# Designing a nanobody against FeoA

A loop proline on the bacterial iron transport protein FeoA meets three side chains of the starting nanobody, in a site that mixes nonpolar surface with exposed backbone.

Target sequence: MSENHSVDEATLSLDELPCNVKAVIAHVRGEGALQQKFLDMGFIPGVEIEKVRSAPLLDPIQVQVLGYYVSMRRQEAKMLEVRRVAP

Starting binder: QVQLQESGGGLVQAGESLRLSCAASGGTSSIVRMGWFRQAPGKEREFVASINGRGNPTYAMDFVKGRFTISRDNSKNTLYLQMNSLKPEDTAVYYCAALVPIPGGSPRGPRMYWGQGTQVTVSS

Backbone model:
């Protein structure tokens, strides 16, 4: 039986990322204005991001990116796929 | 303002290589990260690779790992993408992007600059 290569299912949406866990943006989903807003704010693949100190499951969430803090709605955060940094 | 101009695109056969260049000008010492994106007709723009301002670390998508290498020559303010073993699915317009913080410690966040794109077409 051949096994699928175990892909890095570390890819998850930003709203699922635990607080104080560093991740790297892997993909900005969707199209149109929200995607363009994220790209213009520097949310591009390869950029480190960390969900910070929010109370669990509250909306909006806060993230740290490129040395500044950004608040976003959880629905918006679902459009950002991230991959955990550490092995 | 930072300006980016891509070059090096063209038509090649599957299995061949191309090297894309992106010349940056206009305040380039402030660039903290550069990258390549691509967009095929009818598809969303997708990330290919990025590199920080010092030329390390690099980050590349799995679909190009082992085939594409991003690099940067800071003395020429030029970003490169070496594309080897090209496949027809690599056909796209390739865009250079640069991420620049506002100089002087402003609280405003960084700004993204984009090039106009260069066409890469890979025939089978």
């Amino acid at each position: 039986m051949s096994e699928n290569h175990s892909v890095d299912e570390a890819t998850l949406s930003l709203d699922e990322l635990p607080c104080n866990v560093k991740a790297v943006i892997a993909h900005v989903r969707g199209e149109g204005a929200l995607q363009q807003k994220f790209l213009d704010m520097g949310f591009i693949p390869g950029v480190e991001i960390e969900k910070v100190r929010s109370a669990p499951l509250l909306d909006p969430i806060q993230v740290q990116v490129l040395g500044y803090y950004v608040s976003m709605r959880r629905q918006e955060a679902k459009m950002l796929e991230v991959r955990r940094v550490a092995p | 303002q930072v300006q980016l101009q891509e070059s090096g695109g063209g038509l090649v056969q599957a299995g061949e290589s191309l090297r894309l260049s992106c010349a940056a000008s206009g305040g380039t010492s402030s660039i903290v990260r550069m990258g390549w994106f691509r967009q095929a007709p009818g598809k969303e723009r997708e990330f290919v690779a990025s590199i920080n301002g010092r030329g390390n670390p690099t980050y590349a998508m799995d679909f190009v790992k082992g085939r594409f290498t991003i690099s940067r020559d800071n003395s020429k303010n030029t970003l490169y993408l070496q594309m080897n073993s090209l496949k027809p699915e690599d056909t796209a317009v390739y865009y250079c992007a640069a991420l620049v913080p506002i100089p002087g410690g402003s609280p405003r966040g960084p700004r993204m600059y984009w090039g106009q794109g260069t066409q890469v077409t890979v025939s089978s």

All structures and binding outcomes here are computed estimates, not measurements. Numbering is sequential along each chain rather than by an antibody scheme. Every swap changes the binder, and each trial builds on the reference, the best design so far.

1. What do Tyr59Trp and Met112Thr do together? In CDR2, Tyr59 touches target Val24, Pro45 and Gly46 and hydrogen-bonds to Arg83; in CDR3, Met112 touches target Asp40 and Ile44. Prediction: The pair comes out ahead and becomes the reference. Trp59 trades the Arg83 bond for contact with target Ser2. Thr112 hydrogen-bonds to the target backbone at Leu39, Asp40 and Gly42, and binder Trp114 bonds to Asp40. Smaller, polar threonine may let the chains approach closely.

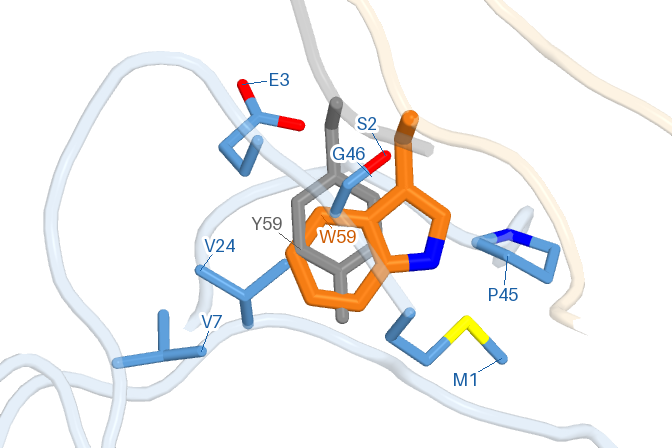
Tyr59Trp, old side chain gray and new orange, with target residues including Val24, Pro45 and Gly46 in blue. Throughout, dashed lines are the polar contacts of just the one model drawn; the text counts only contacts that most of the models share.

2. What about reversing one swap with Trp59Tyr? Trp59 rests against target Ser2, Val24, Pro45 and Gly46. Prediction: The reversal is harmless, and the reference stays. Tyrosine touches target Ala26, Pro45 and Gly46. Since either ring serves, Thr112 probably explains the earlier gain.

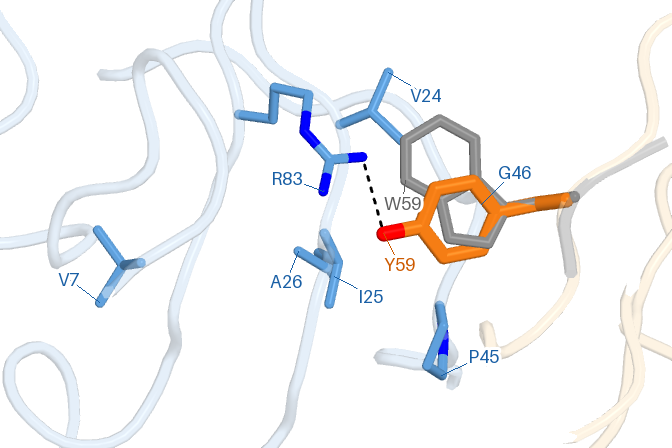
Trp59Tyr beside target Ala26, Pro45 and Gly46.

3. How do Leu99Ile and Pro110Ser fare in CDR3? Leu99 touches target Gly42, Ile44 and Leu66, while Pro110 touches target Val65, Leu66 and Tyr68. Prediction: They come out far behind, with no reliable placement on FeoA. Altered branching or a polar serine could disturb this largely nonpolar patch.

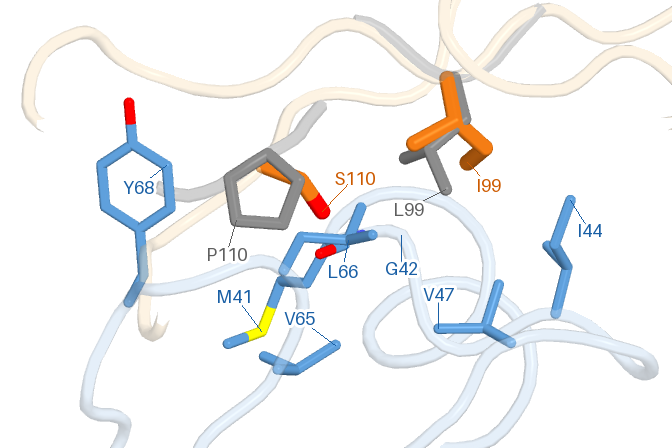
Leu99Ile and Pro110Ser near target Ile44, Leu66 and Tyr68.

4. What if Asn56Asp accompanies Trp59Tyr? Asn56 has no steady partner, while Trp59 covers the target patch around Pro45. Prediction: The pair comes out level and is not kept. Asp56 also lacks a partner, which may explain why its charge is tolerated. Tyr59 retains target Pro45 and Gly46.

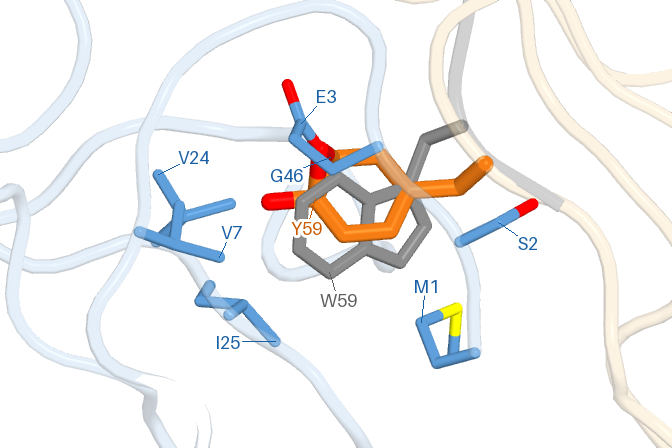
Trp59Tyr near target Ser2, Val24 and Gly46.

5. What does Trp59Lys do where the ring meets target Val24, Pro45 and Gly46? Prediction: It is very harmful, leaving the binding geometry unresolved. Lysine's positive charge may be unwelcome near target Arg83.

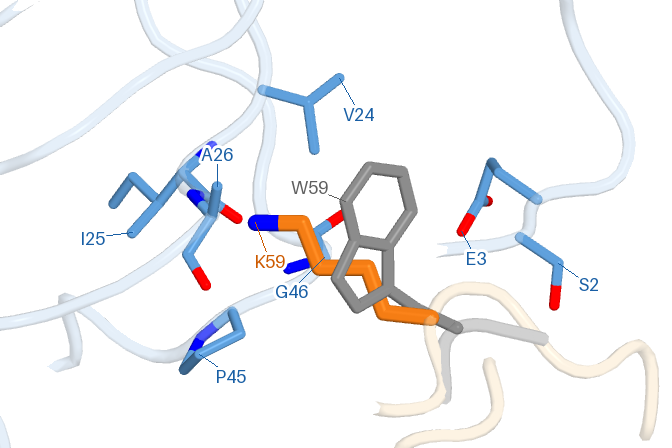
Trp59Lys beside target Val24, Pro45 and Gly46.

6. How does Trp59Glu fare with Pro103Val? Trp59 lies on target Pro45 and its surroundings, and Pro103 grazes target Tyr68. Prediction: The swaps are harmless but are not carried forward. Glu59 keeps target Pro45 and Gly46 and forms a salt bridge with Arg83, perhaps compensating for the lost ring. Val103 has no steady contact, while binder Pro101 gains target Leu66.

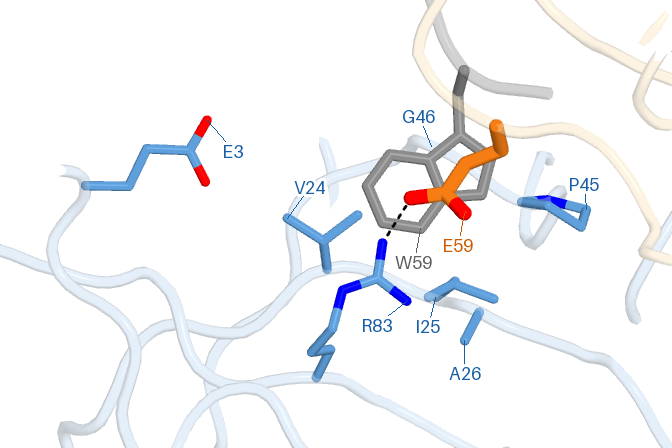
Trp59Glu with target Pro45, Gly46 and Arg83.

7. What follows from Asn56Arg and Pro110Leu? Asn56 lacks a regular partner; Pro110 sits against target Val65, Leu66 and Tyr68. Prediction: This design falls far behind, without a dependable pose. Leucine may fit proline's place poorly, though the added arginine could also be responsible.

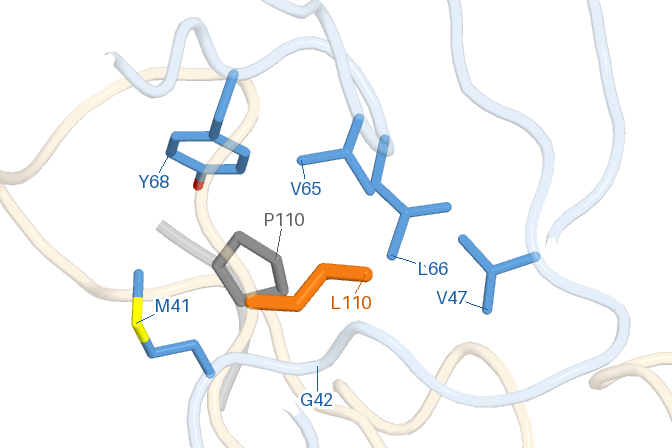
Pro110Leu near target Val65, Leu66 and Tyr68.

8. What happens with Arg33Ala in CDR1? Arg33 touches target Ile44 and Gly46 and hydrogen-bonds to the Gly46 backbone. Prediction: This single swap is very harmful. Ala33 makes no steady contact, although binder Thr112 picks up target Ile44. Alanine probably lacks the reach and hydrogen-bond donors needed here.

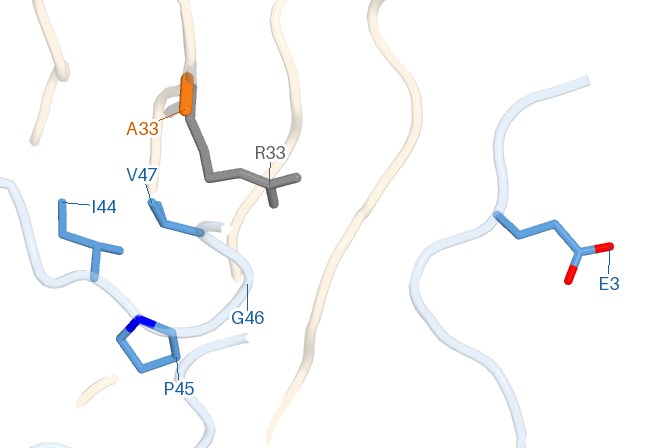
Arg33Ala beside target Ile44, Pro45 and Gly46.

9. How do Asn56His and Gly109Phe compare with the reference? Asn56 has no lasting contact, and Gly109 only brushes target Tyr68. Prediction: They come out far behind, and no clear complex emerges. A bulky ring replacing glycine may distort CDR3, but the histidine's effect is not separated.

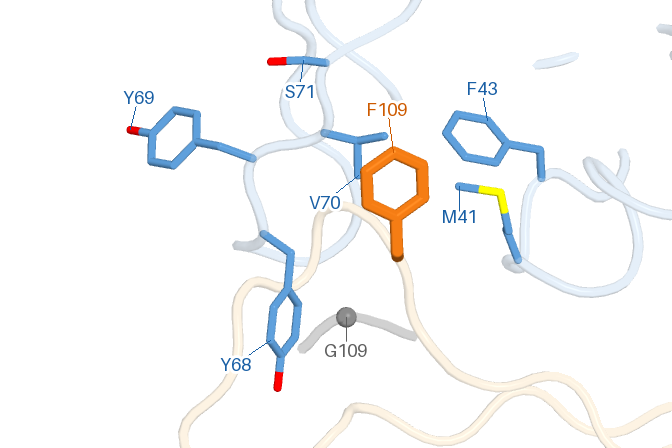
Gly109Phe near target Met41, Tyr68 and Val70.

10. What about Arg33Glu with Pro101Gln? Arg33 bonds to the backbone of target Gly46, and Pro101 leans on target Tyr68. Prediction: The combination is very harmful and cannot be placed reliably. Glutamate cannot donate arginine's hydrogen bond, and glutamine may loosen CDR3; either could matter.

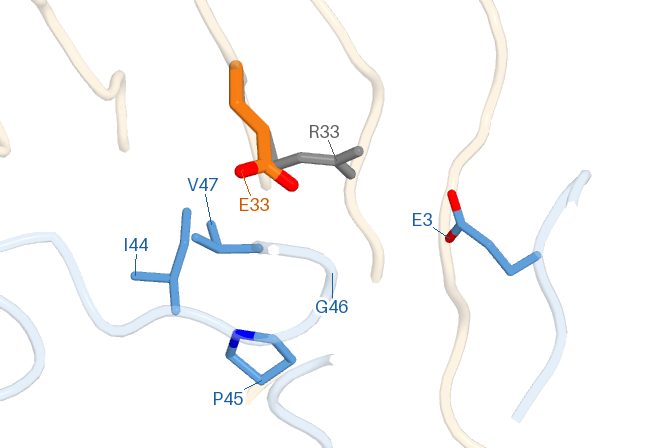
Arg33Glu with target Ile44, Pro45 and Gly46.

11. What does Pro101Tyr do alone, replacing the proline against target Tyr68? Prediction: It lands far behind, with no trustworthy pose. Proline's compact shape or its restraint on the backbone probably matters here.

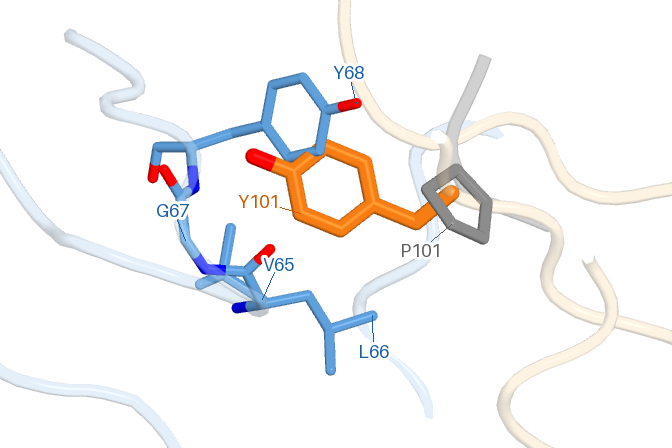
Pro101Tyr near target Leu66 and Tyr68.

12. How do Ser50Asn and Gly109Pro fare? Ser50 hydrogen-bonds to the backbone of target Pro45, and Gly109 skims target Tyr68. Prediction: Together they are very harmful. Pro109 reaches target Met41 and Val70, but Asn50 loses the hydrogen bond, and binder Arg33 loses its hold on target Ile44 and Gly46. The new packing apparently cannot offset these losses.

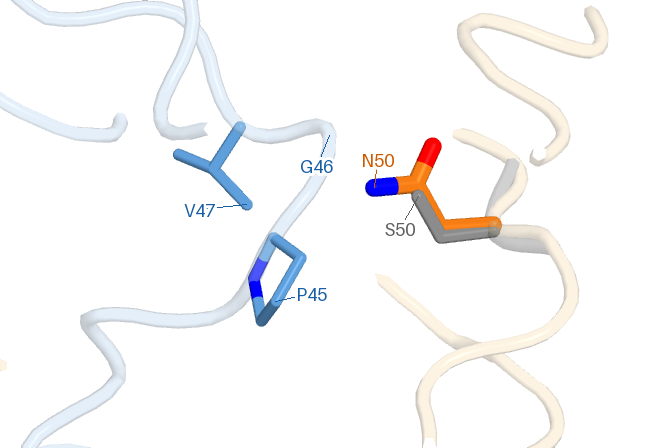
Ser50Asn beside target Pro45, Gly46 and Val47.

13. What comes of Arg108Pro, where arginine only grazes target Tyr68? Prediction: The swap is helpful and joins the reference. Pro108 settles against Tyr68. Proline often packs well on aromatic rings, and it may also steady CDR3.

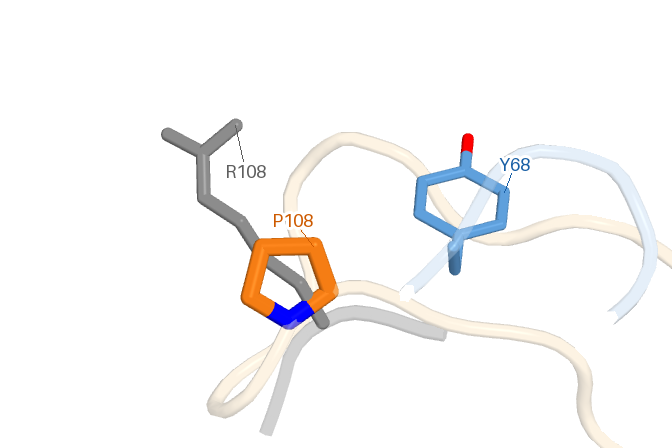
Arg108Pro with target Tyr68.

14. What about Trp59Ile and Arg111Lys? Trp59 now touches target Val24, Ala26, Pro45 and Gly46; Arg111 brushes target Asp40 and Met41. Prediction: They come out level, so the reference stands. Ile59 has no steady contact, and Lys111 grazes Asp40. Binder Thr58 takes over Pro45 and Gly46, possibly compensating.

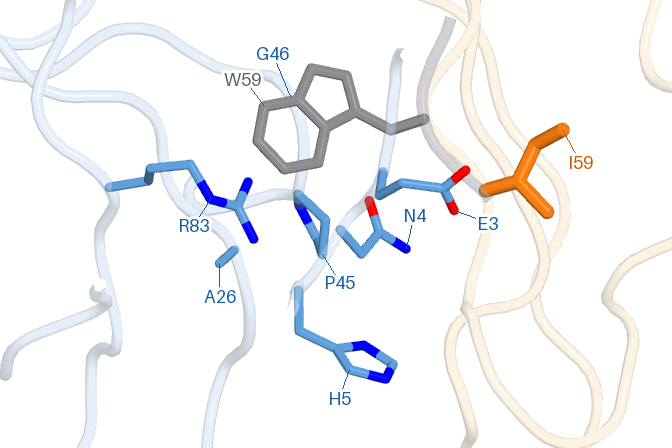
Trp59Ile near target Ala26, Pro45 and Gly46.

15. How does Pro110Tyr fare where proline meets target Val65, Leu66 and Tyr68? Prediction: It falls far behind, and its placement is uncertain. Alongside the serine and leucine variants, this lone swap suggests that the position needs proline's small, rigid ring.

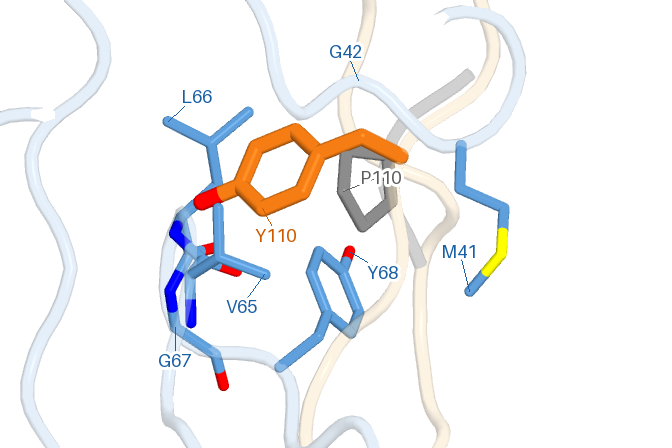
Pro110Tyr beside target Val65, Leu66 and Tyr68.

16. What do Pro57Leu and Ile102Asp bring? Pro57 has only glancing contact with target Glu3, as Ile102 does with target Tyr68. Prediction: The pair comes out ahead, and both are kept. Leu57 rests on target His5, while Asp102 still only brushes Tyr68. Better packing near the target's N-terminus may help, but neither swap is tested alone.

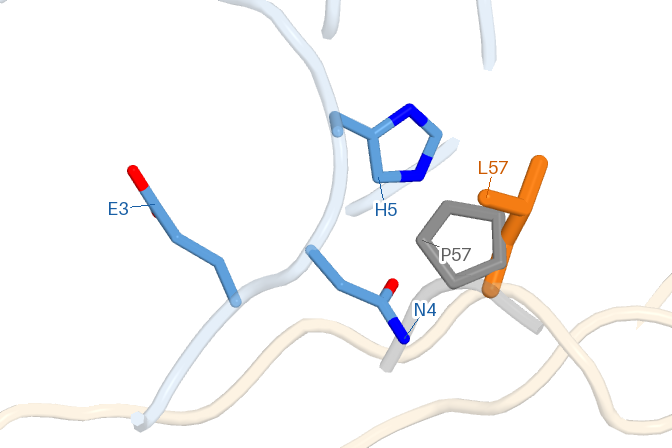
Pro57Leu with target Glu3, Asn4 and His5.

17. What is the effect of Gly109Lys, at the edge of target Tyr68? Prediction: It is harmful. Lys109 finds no steady partner. Binder Asp102 gains packing and a hydrogen bond with Tyr68, but Pro101 shifts from Tyr68 to target Leu66, and Pro110 loses target Val65. Replacing glycine seems to rearrange the loop.

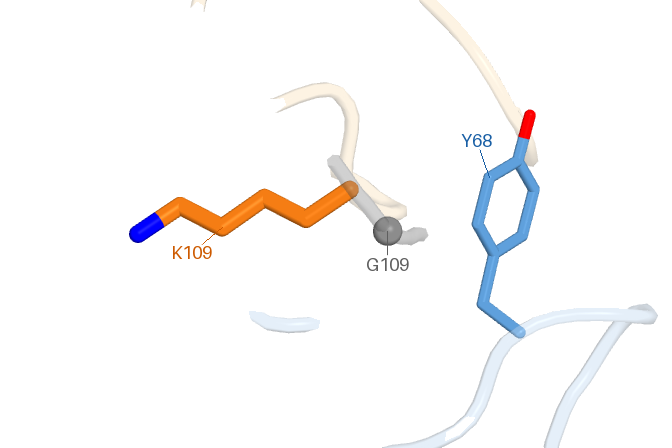
Gly109Lys near target Tyr68.

18. How do Trp59Ile and Leu99Tyr fare together? Trp59 spans a target patch including His5, Val24, Pro45 and Arg83; Leu99 touches target Gly42, Val47 and Leu66. Prediction: They come out far behind, without a convincing pose. Ile59 is tolerated in trial 14, so crowding by Tyr99 is the likelier cause, though the backgrounds differ.

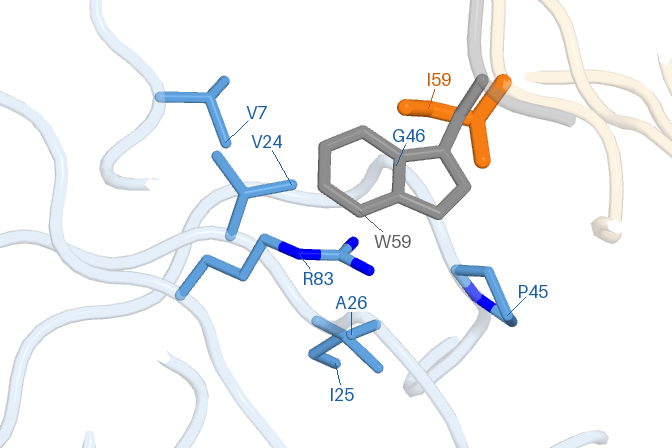
Trp59Ile beside target Val24, Pro45 and Arg83.

The best design comes from trial 16 and carries Pro57Leu, Tyr59Trp, Ile102Asp, Arg108Pro and Met112Thr. It comes out far ahead of the start in the prediction, with a confidently modelled interface.

Final binder: QVQLQESGGGLVQAGESLRLSCAASGGTSSIVRMGWFRQAPGKEREFVASINGRGNLTWAMDFVKGRFTISRDNSKNTLYLQMNSLKPEDTAVYYCAALVPDPGGSPPGPRTYWGQGTQVTVSS

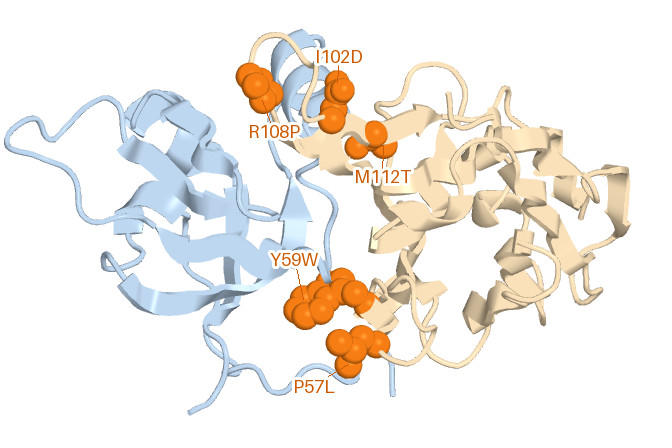
The final complex, with FeoA pale blue, the binder pale orange and the changed side chains as orange spheres.

The predictions favor a binder that hydrogen-bonds to FeoA's exposed backbone. Long Arg33 reaches target Gly46, small Ser50 meets target Pro45, and short, polar Thr112 bonds to target Leu39, Asp40 and Gly42. Binder framework rings Phe37, Phe47 and Trp114 pack alongside.

Around target Leu66 and Tyr68, they favor compact nonpolar side chains: Leu99 and prolines at binder positions 101, 108 and 110, with glycine at 109. Position 59 is more permissive, accepting tryptophan or tyrosine and, with accompanying swaps, glutamate or isoleucine. Leu57 and Asp102 are favored as a pair.

The predictions argue against alanine at 33, lysine at 59 or 109, and tyrosine at 101 or 110. Larger side chains at 50 and 99 also look risky, although that evidence comes only from paired swaps.